A minibinder against a Microvirga DUF6894 family protein

The starting design was a 73-residue minibinder that laid two helices against a DUF6894 family protein from Microvirga, covering a hydrophobic patch with an acidic rim.

Target sequence: MRYYFNLTNGEVAIRDEEGVDVSDIQMAMIYALEVVEELRAEDSTNSELWRGWRLEIVDAAGRMVQSIPLEAPSVQ

Starting design: SIAPALRGFKRIVKELERQMDAVAARIESGDGEDDDEYIYESLKEQYLPAKYFARALERIDEREKKEEKKKKQ

Every structure here, like every gain, loss or neutral effect, was a computational estimate rather than a measurement.

Binder helix 1 ran along the target's strands and loops, with F9 against target L7, I14 and D16. Helix 2 set F53 among the hydrophobic side chains of the target's strands and helices, while binder R55, R59 and R63 paired with target E38 or E42. Each step mutated the running best, initially this design.

Step 1 was A56K, at a helix 2 alanine resting on target L39. With this mutation, predicted binding got worse. The lysine reached target E38 and L39 and formed a salt bridge with E42, but binder R59 and I60 lost their packing against E38. The long side chain probably crowded its neighbours.

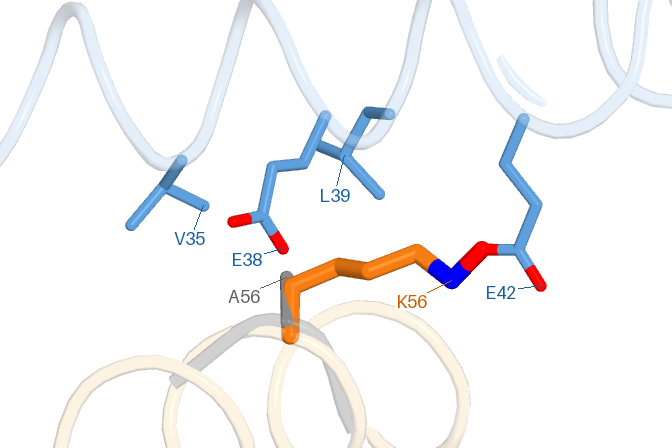
A56K with target V35, E38, L39 and E42, showing the old side chain in gray, the new in orange and the target's residues in blue. Each close-up shows one of several predicted models, with close polar atoms joined by dashes; the discussion ignores those that don't recur across predictions.

Step 2 was P4L+F53K+L57M. P4 lay against target E18, F53 nestled among target F5, L7, V35, L39 and L55, and L57 grazed target V35. The variant was dropped, as it was predicted to bind far worse. It could not be placed reliably on the target. A charge in the hydrophobic patch was the likely cause, though this step alone could not establish that.

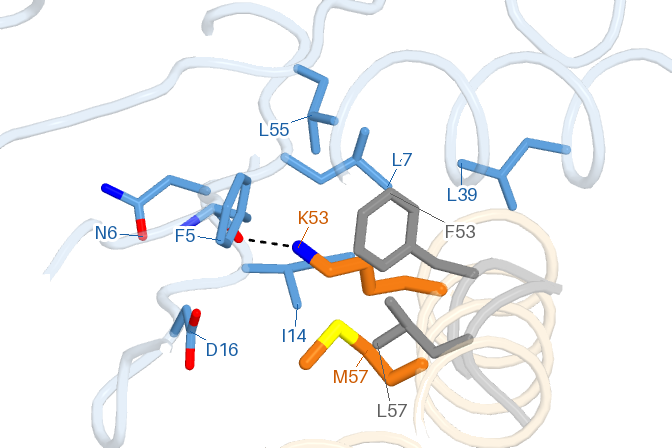
F53K and L57M with target F5, N6, L7, I14, D16, L39 and L55.

Step 3 was S1V+A5G+Y52D. S1 and A5 made backbone hydrogen bonds to target D21 and G19 respectively, and Y52 leaned on target L49. Computed binding for the trio was much weaker. V1 held no stable contact, G5 only brushed target G19 and V20, and binder I2 let go of target V20 and Y31. D52 hydrogen-bonded to target N46 and touched W50. Glycine may have loosened helix 1, and aspartate may have suited the acidic target poorly, but the effects could not be separated.

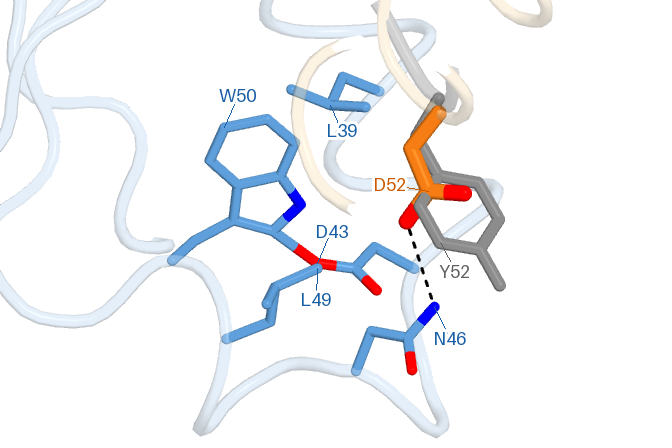
Y52D with target L39, D43, N46, L49 and W50.

Step 4 was F53K alone, replacing the ring that sat in the target's hydrophobic patch. This was expected to weaken the complex greatly. Again no reliable bound arrangement emerged, so the lysine was enough to cause a loss like that in step 2, presumably because burying a charge among nonpolar side chains is costly.

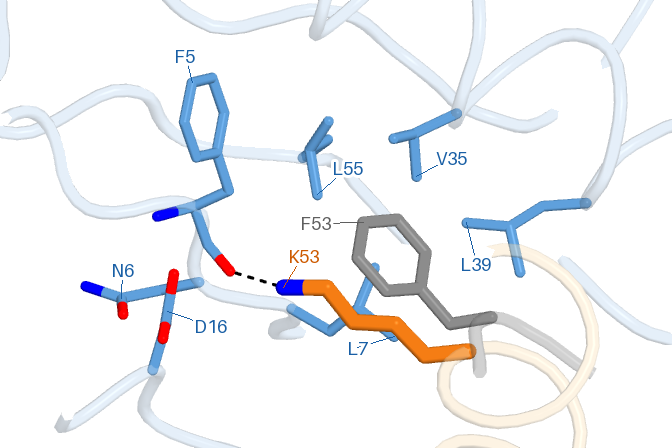
F53K with target F5, N6, L7, D16, V35, L39 and L55.

Step 5 was A5R, where the alanine sat close against target G19, backbone bonded to backbone. Here, modelled binding got worse. The arginine lay across target F5, V20 and Y31, but the backbone bonds to target G19 and D21 were both gone. So large a residue probably displaced the start of helix 1.

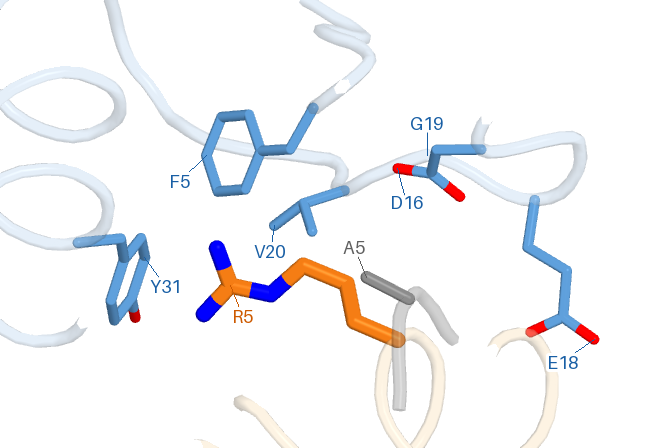
A5R with target F5, D16, E18, G19, V20 and Y31.

Step 6 was Q46L, at a helix 2 glutamine touching target V12 and I14. The variant brought no clear predicted gain or loss and was set aside. Leucine touched the same pair, suggesting that the glutamine's nonpolar stem already did the job.

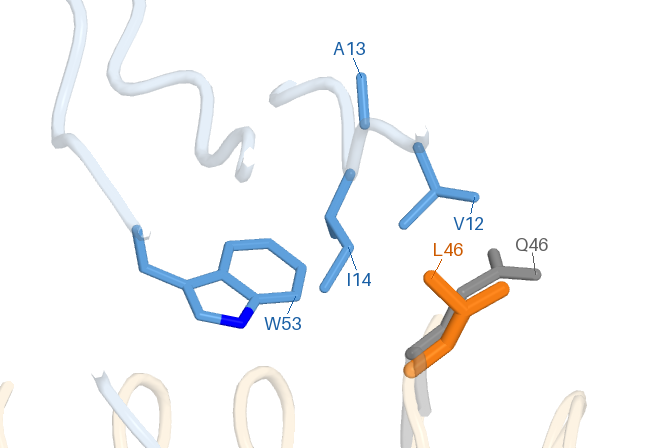
Q46L with target V12, A13, I14 and W53.

Step 7 was R59H, at an arginine that lay along target E38 and formed a salt bridge with E42. Computed binding was essentially unaltered. Histidine hydrogen-bonded to both glutamates, which may have made up for the lost ion pair.

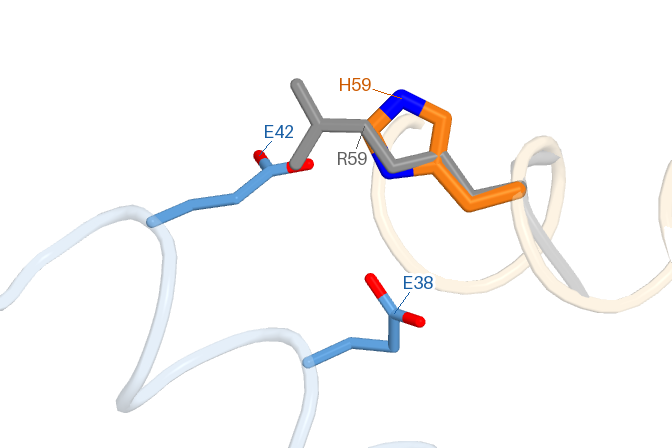
R59H with target E38 and E42.

Step 8 was I12Y, at a helix 1 residue resting on target I14. It was expected to leave the complex about as stable as before. Tyrosine kept that contact while binder F9 lost target L7, so the larger ring apparently offered no net benefit.

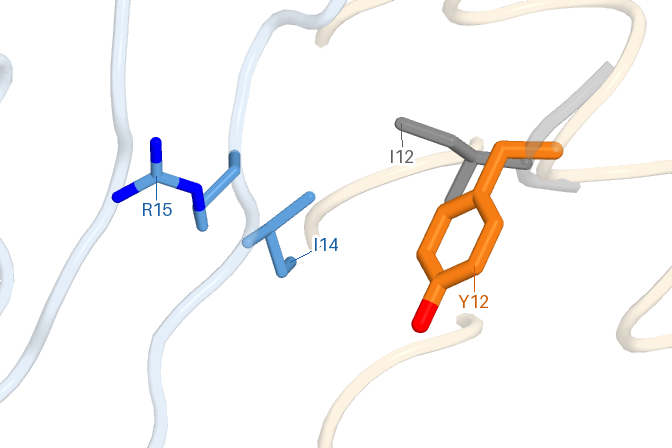
I12Y with target I14 and R15.

Step 9 was A5T, again at the alanine against target G19. With threonine, predicted binding got better, and this became the running best. T5 packed against target D16 and hydrogen-bonded to both D16 and the G19 backbone. A compact branched residue seemed to fit the space well enough to outweigh losing the contacts of binder S1 with target D21 and binder P4 with target E18.

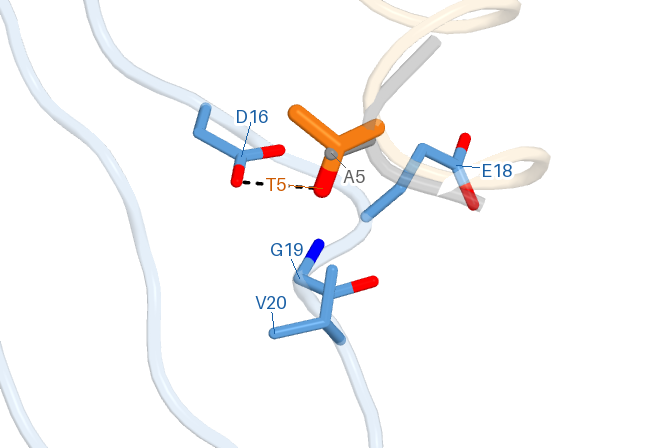
A5T with target D16, E18, G19 and V20.

Step 10 added I2V+P4V+Y52F to the A5T design. I2 touched target V20 and Y31, P4 skimmed target E18 and G19, and Y52 rested on target L49. The variant was discarded, with far worse predicted binding. V2 retained only Y31, V4 met E18, and F52 contacted target N46 and L49. These modest contact changes did not explain so large a loss.

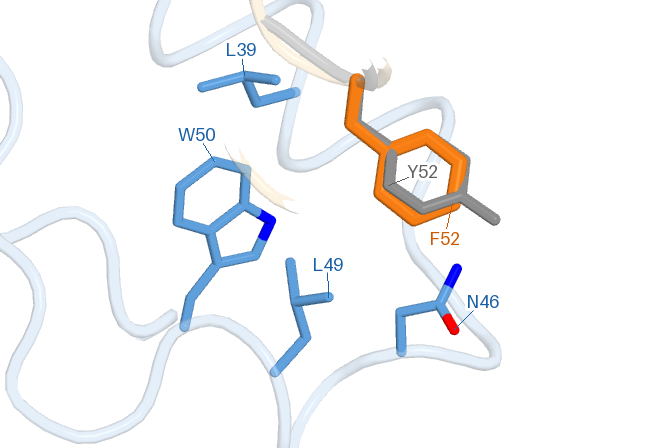
Y52F with target L39, N46, L49 and W50.

Step 11 was A50M, at a helix 2 alanine that scarcely reached target I14. The computed result was weaker binding. Methionine contacted target L7, I14 and W53, but binder F53 lost target F5. The added bulk may have disturbed the seating of that phenylalanine.

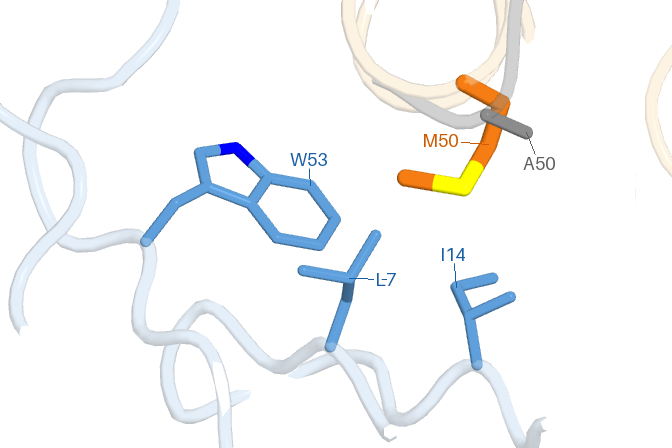
A50M with target L7, I14 and W53.

Step 12 was L48I+F53M+E64R. L48 touched target L49, F53 contacted target F5, L7, V35 and L55, and E64 hydrogen-bonded to target Y31. Together the mutations were expected to leave binding roughly unchanged. I48 only grazed L49, M53 kept L7 and V35, and R64 lay on Y31 with a salt bridge to target E34. Methionine thus seemed tolerable where lysine was not, probably because it is nonpolar, although gains and losses could have cancelled.

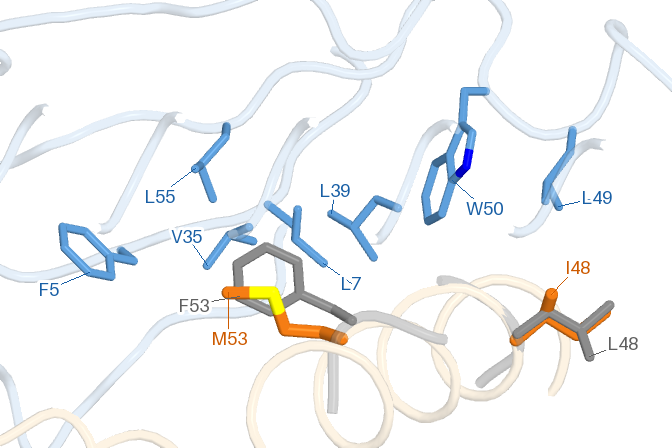
F53M and L48I with target F5, L7, V35, L39, L49, W50 and L55.

Step 13 was I12D+Y52N+R63H. I12 and Y52 rested on target I14 and L49 respectively, and R63 paired with target E38. For this combination, predicted binding got worse. D12 and N52 made only glancing contacts, and H63 made none that lasted. Lost packing and the lost salt bridge could each have contributed.

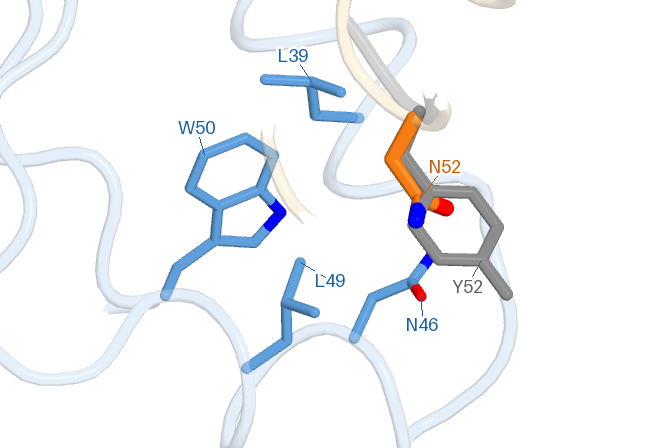
Y52N with target L39, N46, L49 and W50.

Step 14 was T5V+P49T+I60V. T5 hydrogen-bonded to target D16 and G19, P49 sat against target L49, W50 and W53, and I60 touched target Y31, E34, V35 and E38. The variant was a keeper, predicted to bind better, and became the running best. V5 packed against target D16, G19 and V20, T49 kept W53, and V60 kept E34 and V35. Binder E45 and Q46 newly engaged target W53, E45 with a hydrogen bond. Valine resembles threonine in shape, so shape may have mattered more than the hydroxyl, and removing proline may have let helix 2 settle. No single mutation could be credited.

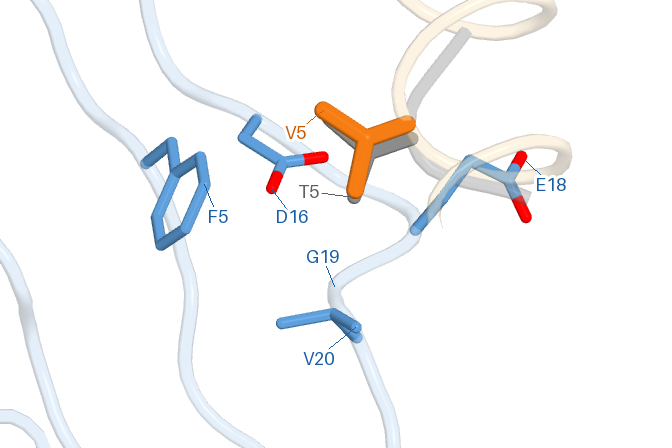
T5V with target F5, D16, E18, G19 and V20.

Step 15 made R55F in that new design, at an arginine paired with target E42. Computed binding stayed about level. The phenylalanine found no lasting partner, and the salt bridge was perhaps dispensable because binder R59 also paired with E42.

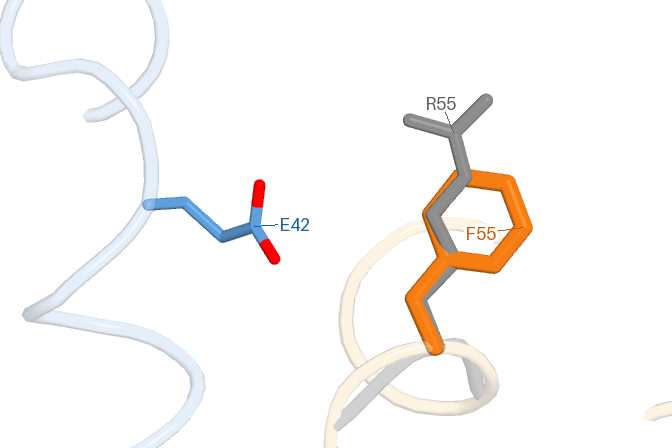
R55F with target E42.

Step 16 was L57I, at a leucine that by now packed against target V35. It was expected to leave the strength of the complex much the same. Isoleucine held that contact, as seemed reasonable for a similar hydrophobic residue, although binder I2 lost target F5 and V20.

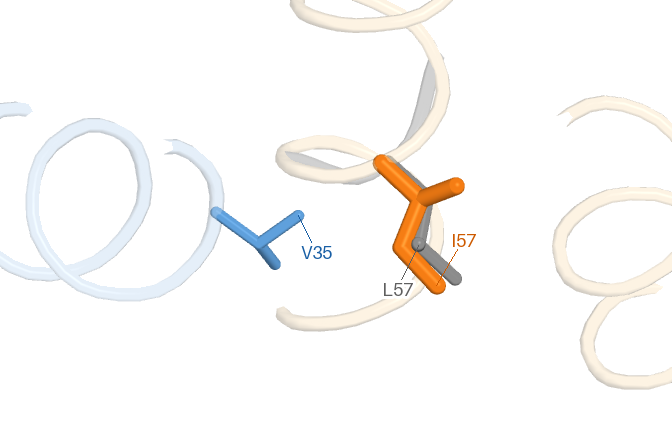
L57I with target V35.

The best design overall came from step 14 and differed from the start by A5V+P49T+I60V. It was predicted to bind better than the starting design, and its interface was modelled with confidence.

Final design: SIAPVLRGFKRIVKELERQMDAVAARIESGDGEDDDEYIYESLKEQYLTAKYFARALERVDEREKKEEKKKKQ

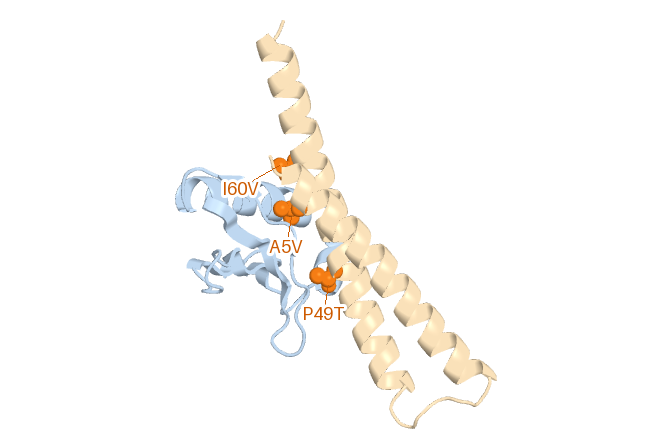
The whole final complex, with the target in pale blue, the binder in pale orange and the side chains that differ from the start as orange spheres.

Against this target, the predictions favored a large nonpolar side chain at binder position 53, facing target L7, V35 and L55, with binder F9 alongside and aliphatic residues at 57 and 60 on target V35. At binder position 5 they favored a compact branched residue, threonine or valine, against target D16 and G19. Alanine did better than the longer residues tried at binder positions 50 and 56, and the best design met target W53 with E45, Q46 and T49. Binder Y52 looked worth keeping, since every variant lacking it fared worse, though it was never mutated alone.

The acidic rim was more forgiving, and either binder R55 or R59 could be replaced with little predicted effect. What the predictions disfavored was lysine in the hydrophobic patch, stripping several rim contacts at once, and long side chains at binder positions 5, 50 and 56, which gained contacts of their own while their neighbours lost some.